Q: The target is an antibiotic biosynthesis monooxygenase from Oceanospirillales.

Target sequence: MYVVIFTANIKELDQHYISLADTLRQRAIEIYGCTEFISTSQSKREVALSYWPSLESIKRWKADELHLEAQELGKLSWYRGYRVQVCEVLHSYSD

Starting binder: GEELLKEATYRVRASSAAALDRAVWELALYFFEDAKKEDGDEGASYSVTADVTEIAEDDDGATYLVKLSATKTKQ

The two are predicted to dock like this:
């Protein structure tokens, strides 16, 4: 199992960004096998975690037509800086 | 612990968010797959970090510093 951790400092919060992010999250879960997608924001700092069964499932999601369209419509003005981490999950507990 | 396997810094010029995202993701996944292939320790897990920072902007796009690292964690 893999986790993708996205952390960003957003230049501008706009409704277009928020709407597209929600749609992409839903497609990750419904179409591409994302098992859990958690995001939160405070001020202009966003953190998103997504869980995936394989690197191939992540690659398919990143190649999604809507995902690509959202990026083409997106401006370089959304982020001041961001970090992406791709990690293998060694152990997981839940209660 | 964590052990650093590979580290590189790239200067990436992008004219759109999509171009930047594609470049960053292709590099990150390459680092991940390369670390697993070259290190090949089945008792370990691997992670890749990509830090993206805008360092310049002009009329046609922006230049970003992209720092990538691949790390290994033993069980």
């Amino acid at each position: 199992m893999y986790v993708v951790i996205f952390t960003a400092n957003i230049k501008e919060l706009d409704q277009h960004y928020i709407s597209l992010a929600d749609t992409l999250r839903q497609r990750a879960i419904e179409i591409y096998g994302c098992t859990e997608f958690i995001s939160t924001s405070q001020s202009k700092r966003e953190v998103a975690l997504s869980y995936w069964p394989s690197l191939e499932s992540i690659k398919r999601w990143k190649a999604d037509e809507l995902h690509l369209e959202a990026q083409e419509l997106g401006k370089l003005s959304w982020y001041r800086g961001y970090r992406v981490q791709v990690c293998e999950v060694l152990h997981s507990y839940s209660d | 612990g964590e052990e650093l396997l590979k580290e590189a810094t790239y200067r990436v010029r992008a004219s759109s968010a999509a171009a930047l995202d594609r470049a960053v993701w292709e590099l990150a996944l390459y680092f991940f797959e390369d670390a697993k292939k070259e290190d090949g320790d089945e008792g370990a897990s691997y992670s890749v970090t990509a830090d993206v920072t805008e360092i310049a902007e002009d009329d046609d796009g922006a230049t970003y510093l992209v720092k990538l690292s691949a790390t290994k964690t033993k069980q």

A: All structures and binding effects here are computed, and none is measured.

Q: The binder's Ser16, in a loop, grazes the target's Glu72 and Leu76, and its helical Val24 grazes the target's Tyr82. Is binding lower or higher after S16A and V24A?

A: Much lower, by prediction, with no reliable bound arrangement. Such faint contacts don't explain the loss, and neither change can be singled out.

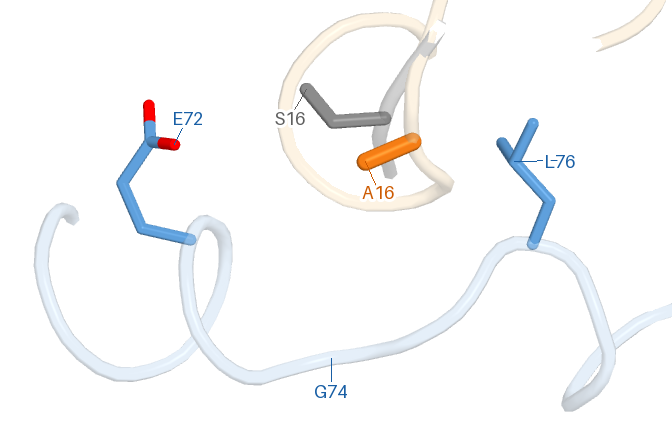
S16A, laid onto the earlier design's pose, near the target's Glu72, Gly74 and Leu76, with the old side chain gray, the new one orange and target residues blue. In every panel, a dashed line is a polar contact in that particular model; only those that persist from model to model count as bonds in the text.

Q: On the binder's second strand, Ser45 rests against the target's Glu88 and Leu90, and Val48 pairs its backbone with the target's Val86. Would S45R with V48Q be a step backward?

A: Yes, predicted binding worsens sharply, and no convincing complex forms. Long polar side chains may fit poorly where the two proteins' strands meet.

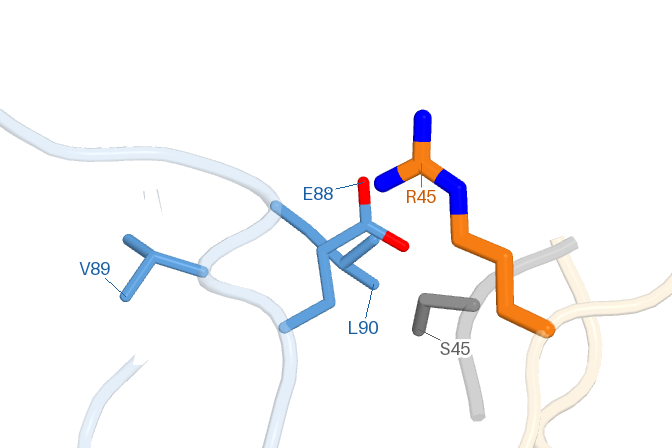
S45R beside the target's Glu88, Val89 and Leu90.

Q: Further along that strand, Ala50 makes a backbone hydrogen bond with the target's Val84. True or false: A50I, together with S45H, would boost affinity.

A: False; predicted affinity drops steeply, and the binder's placement becomes uncertain. Both changes enlarge small residues, so either could crowd the strand pairing.

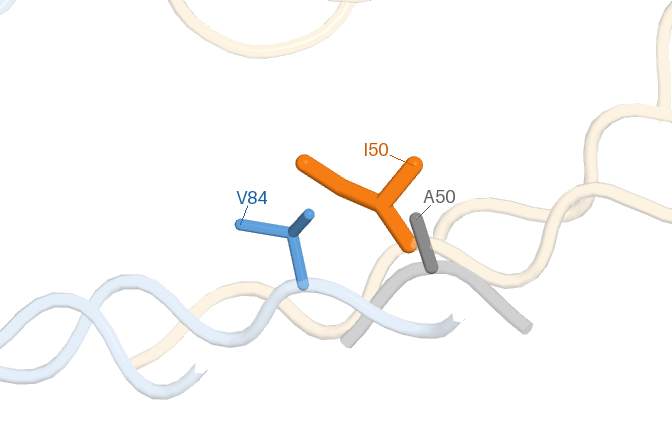
A50I next to the target's Val84.

Q: The binder's helical Trp25 packs against the target's Val4, Ile58, Lys62, Val84 and Val86. Its Ser47 touches the target's Cys87, and its Ala62 has no steady contact. Do W25F, S47A and A62S improve complementarity?

A: No, modelled binding worsens. Ala47 keeps its contact and Ser62 gains none. Phe25 touches the target's Ile58, Lys59 and Lys62 but none of the valines. The smaller ring probably underfills this hydrophobic patch, though it isn't tested alone.

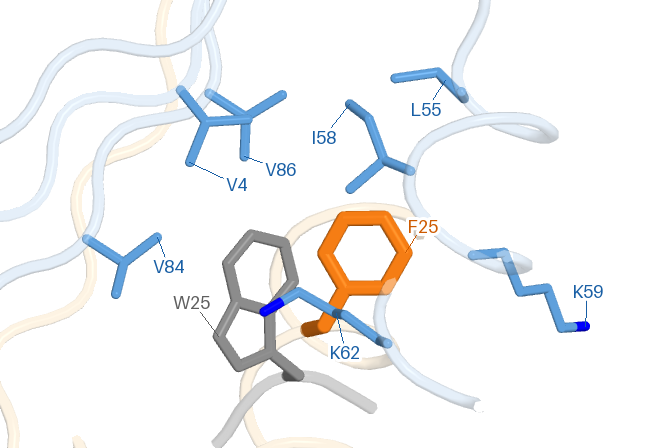
W25F among the target's Val4, Ile58, Lys62, Val84 and Val86.

Q: The binder's Tyr46, on the second strand, hydrogen-bonds through its backbone to the target's Glu88. Does the Y46E variant lose or gain affinity?

A: It is predicted to lose a great deal, leaving no dependable complex. Glutamate could make the same backbone bonds, so the side chain seems responsible. Its charge may repel the target's Glu88, or the ring may be needed to support the binder's fold.

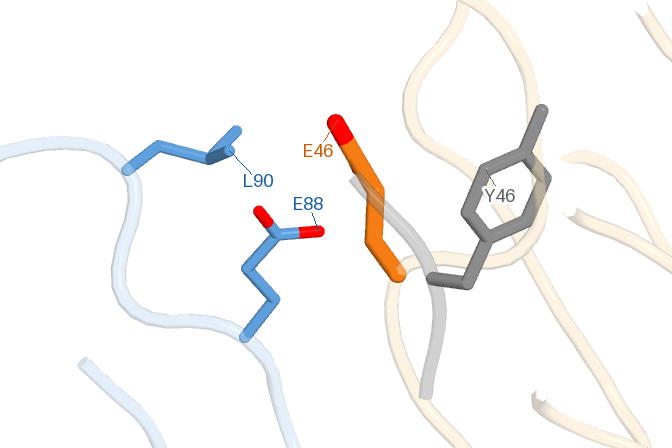
Y46E near the target's Glu88 and Leu90.

Q: Arg22, on the binder's helix, has no lasting contact with the target. Does binding get worse or better with R22Y?

A: Better, the predictions say. Tyr22 lies against the target's Lys62, Ala63 and Leu66. A ring likely suits this partly hydrophobic surface better than a positive charge near a lysine. This becomes the working design.

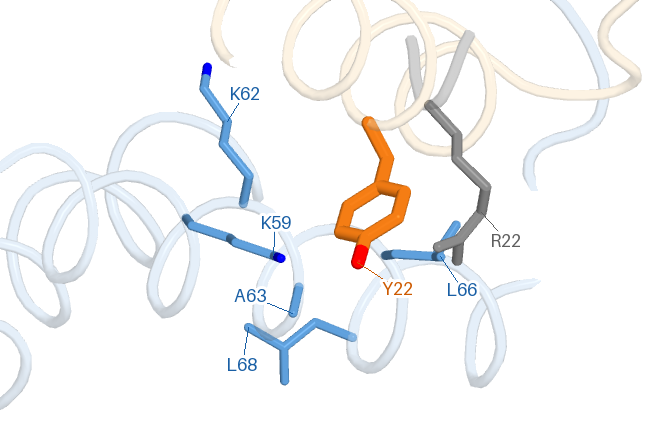
R22Y facing the target's Lys62, Ala63 and Leu66.

Q: The binder's helical Ala28 makes no steady contact, and Ser45 still meets the target's Glu88 and Leu90. Is binding lower or higher after A28L and S45A?

A: Much higher, as computed. Leu28 reaches the target's Val86, while Ala45 keeps serine's contacts. Filling space over the hydrophobic valine is a plausible reason, but the credit can't be divided. Both changes join the working design.

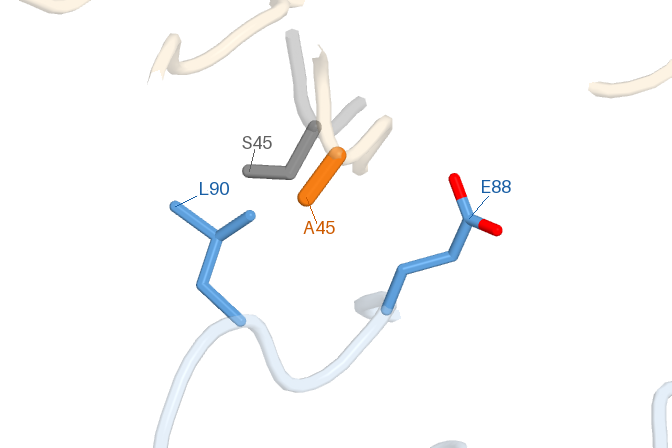
S45A against the target's Glu88 and Leu90.

Q: The binder's Ala50 pairs with the target's Val84, and its terminal Gln75 brushes the target's Leu90 and His91. Would A50N with Q75S be a step backward?

A: Yes, a large one in the predictions, with no trustworthy placement. Like isoleucine, asparagine may be too big for position 50, though a second change again clouds the cause.

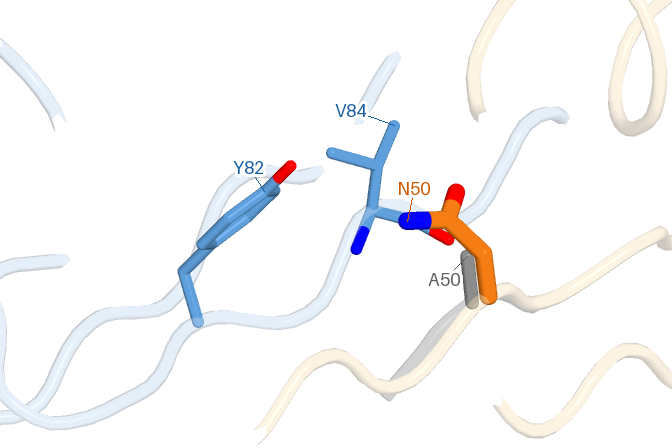
A50N near the target's Tyr82 and Val84.

Q: The binder's Leu28 touches the target's Val86, and Thr73, on its third strand, touches the target's Leu90. True or false: L28V with T73S would boost affinity.

A: False; modelled affinity goes down. Val28 still reaches the valine, but Ser73 loses the leucine. Each change removes a carbon, so looser packing at either site could be responsible.

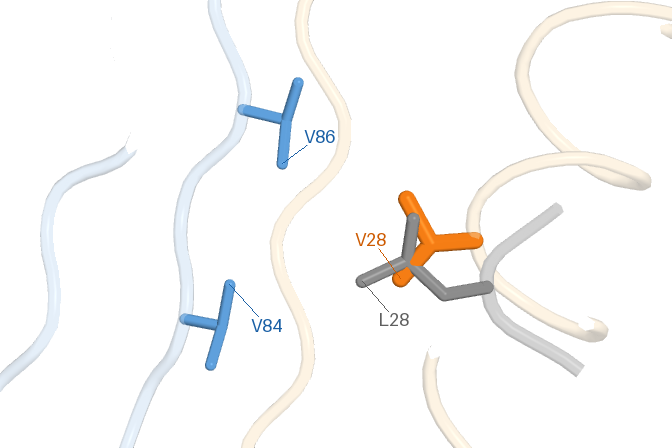
L28V beside the target's Val84 and Val86.

Q: On the binder's helix, Asp21 forms a salt bridge with the target's Lys62, close to its Glu65, Leu66 and Glu69. The binder's Phe31 has no steady contact, and Phe32 covers the target's Tyr2, Val86 and Glu88. Do D21G, F31I and F32L improve complementarity?

A: No, computed binding worsens. Gly21 only skims the target's Leu66, Ile31 stays out of contact, and Leu32 touches just the target's Leu55. The lost salt bridge, lost aromatic packing and glycine's tendency to loosen helices could all contribute.

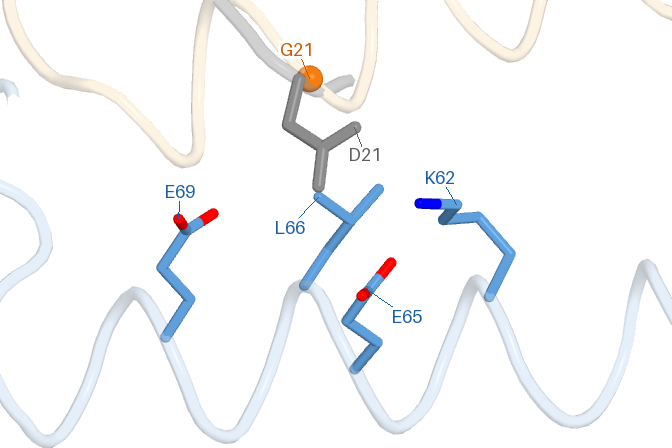
D21G near the target's Lys62, Glu65, Leu66 and Glu69.

Q: The binder's helical Leu29 leans on the target's Lys59. Does L29F lose or gain affinity against the working design?

A: Neither, by prediction. Phe29 spreads across the target's Leu55, Ile58 and Lys59, and the binder's Trp25 picks up the target's Val4, Val84 and Val86. The extra contacts bring no clear benefit, so leucine stays.

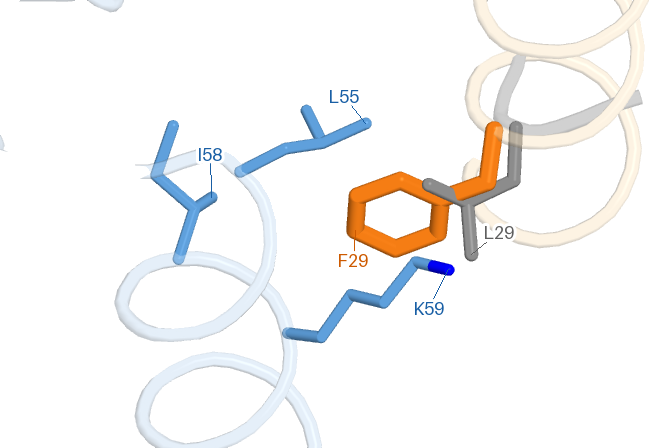
L29F against the target's Leu55, Ile58 and Lys59.

Q: The binder's Ala45 sits against the target's Glu88 and Leu90, and its Ala50 pairs with the target's Val84. Does binding get worse or better with A45Y and A50W?

A: Far worse, most likely, as no credible complex is predicted. Bulky rings may hold the strands apart, consistent with the earlier enlargements at these positions.

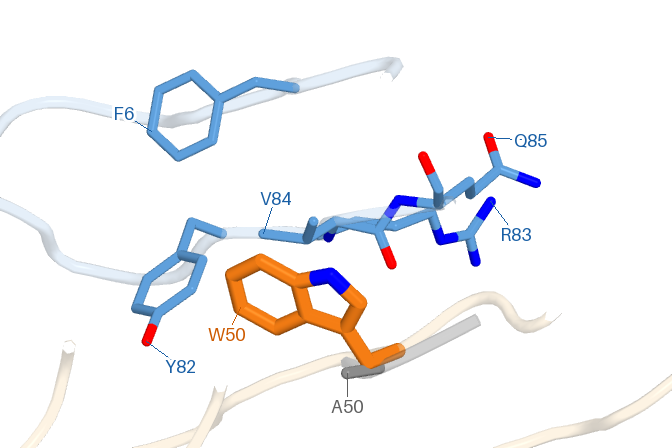
A50W, laid onto the earlier design's pose, near the target's Phe6, Tyr82 and Val84.

Q: The binder's Leu29 still touches the target's Lys59. Is binding lower or higher after L29W?

A: Neither; the prediction is essentially the same. Trp29 covers the same target residues as phenylalanine did, while the binder's Lys36 loses its salt bridge to the target's Glu88. Position 29 seems to accept size without rewarding it, and the working design stands.

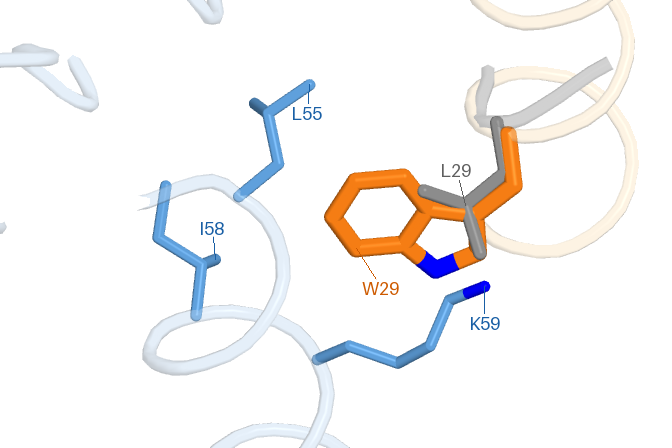
L29W beside the target's Leu55, Ile58 and Lys59.

Q: The binder's helical Ala18 touches the target's Glu69 and Ala70, its Leu29 meets the target's Lys59, and its Val48 pairs with the target's Val86. Would A18E, L29F and V48A be a step backward?

A: No, a predicted step forward, and all three enter the working design. Glu18 adds contact with the target's Leu66, Phe29 adds the target's Leu55 and Ile58, and Ala48 keeps the backbone bond. L29F alone made no clear difference, so the gain probably needs at least one of the others. Glu18's longer reach may help despite the acidic neighbor, or Ala48 may let the strands settle.

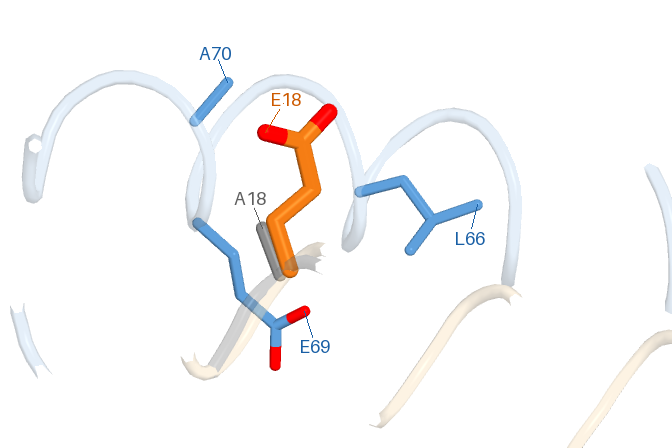
A18E by the target's Leu66, Glu69 and Ala70.

Q: Ala17, at the start of the binder's helix, makes a backbone hydrogen bond with the target's Lys75. True or false: A17T would boost affinity.

A: False; predicted affinity stays level. Thr17 keeps that bond, touches the target's Glu69 and hydrogen-bonds to the backbone of its Lys75 and Leu76. The binder's Asp21 loses its salt bridge, perhaps offsetting these gains. Alanine stays.

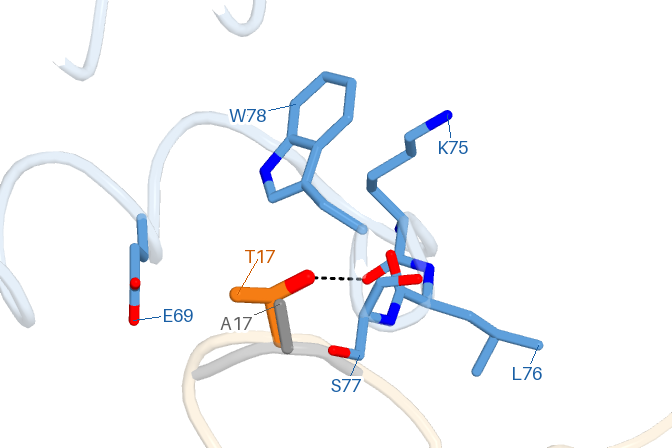
A17T near the target's Glu69, Lys75 and Leu76.

Q: The binder's Ala17 bonds to the target's Lys75, while its helical Glu33 touches the target's Leu55 and forms a salt bridge with Lys59. Do A17F and E33Y improve complementarity?

A: No, modelled binding worsens. Phe17 contacts the target's Glu69, Ser77, Trp78, Tyr79 and Tyr82, and Tyr33 swaps the salt bridge for a hydrogen bond. That swap may outweigh the new packing, as may the binder's Phe29 and Phe32 slipping off the target's Leu55 and Val86.

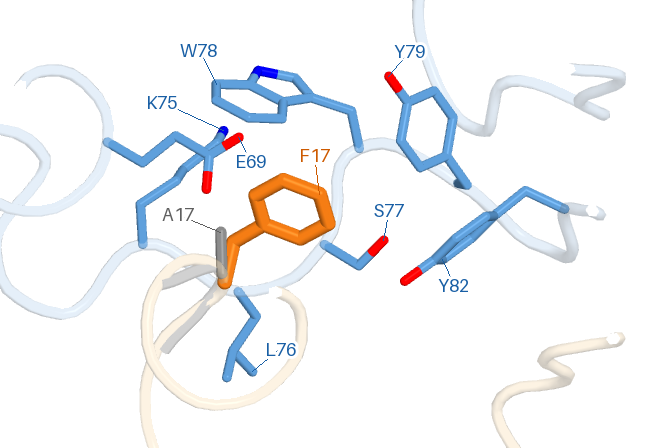
A17F among the target's Glu69, Ser77, Trp78, Tyr79 and Tyr82.

Q: The binder's helical Leu20 lightly touches the target's Ser77 and Tyr82, and its Asp21 forms a salt bridge with the target's Lys62. With L20W and D21R, is affinity lost or gained?

A: Lost, and heavily, by prediction. Trp20 packs against the target's Tyr82, while Arg21 pairs with the target's Glu69 and touches its Trp78. But the binder's Ala17 loses its backbone bond, and its Trp25 leaves the target's Val86. The larger side chains may shift the helix.

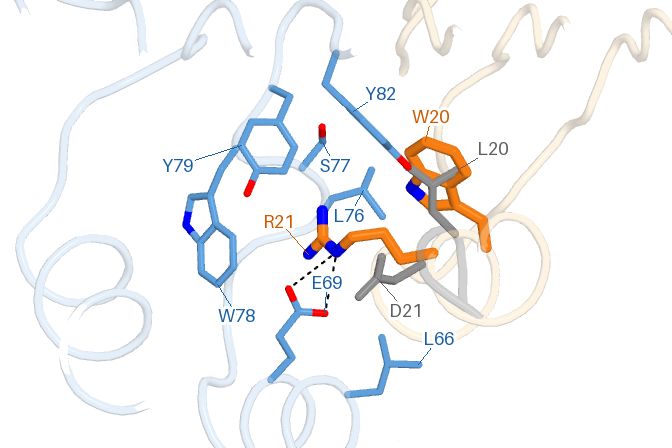
D21R and L20W near the target's Glu69, Trp78 and Tyr82.

Q: Which design is best overall?

A: The working design carrying A18E, R22Y, A28L, L29F, S45A and V48A. It is predicted to bind far better than the start, with a confidently modelled interface.

Final sequence: GEELLKEATYRVRASSAEALDYAVWELLFYFFEDAKKEDGDEGAAYSATADVTEIAEDDDGATYLVKLSATKTKQ

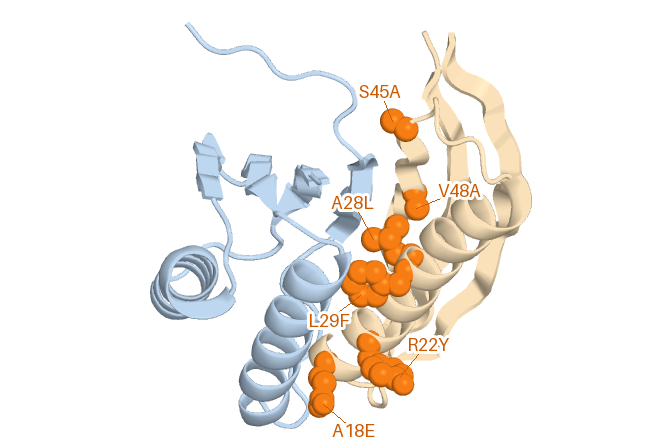
The whole final complex, with the target pale blue, the binder pale orange and side chains that differ from the start as orange spheres.

Q: What does this target want from a binder?

A: The predictions favor a strand that pairs with the target's backbone from Arg80 to Glu88, with small side chains at binder positions 45, 48 and 50 and tyrosine at 46. Alongside it, they favor a helix with large hydrophobic residues: Trp25, Leu28 and Phe32 over the patch around the target's Val84 and Val86, and Tyr22 on the target's Leu66. Binder position 29 accepts leucine or an aromatic ring.

Around that core, the best design keeps salt bridges from its Asp21, Glu33, Lys36 and Asp51 to the target's Lys62, Lys59, Glu88 and Arg83 respectively, though their separate worth is untested.

The predictions argue against glutamate at binder position 46. Less firmly, since those changes come in groups, they also disfavor enlarging the small strand residues, shrinking the helix's hydrophobic anchors and crowding positions 20 and 21.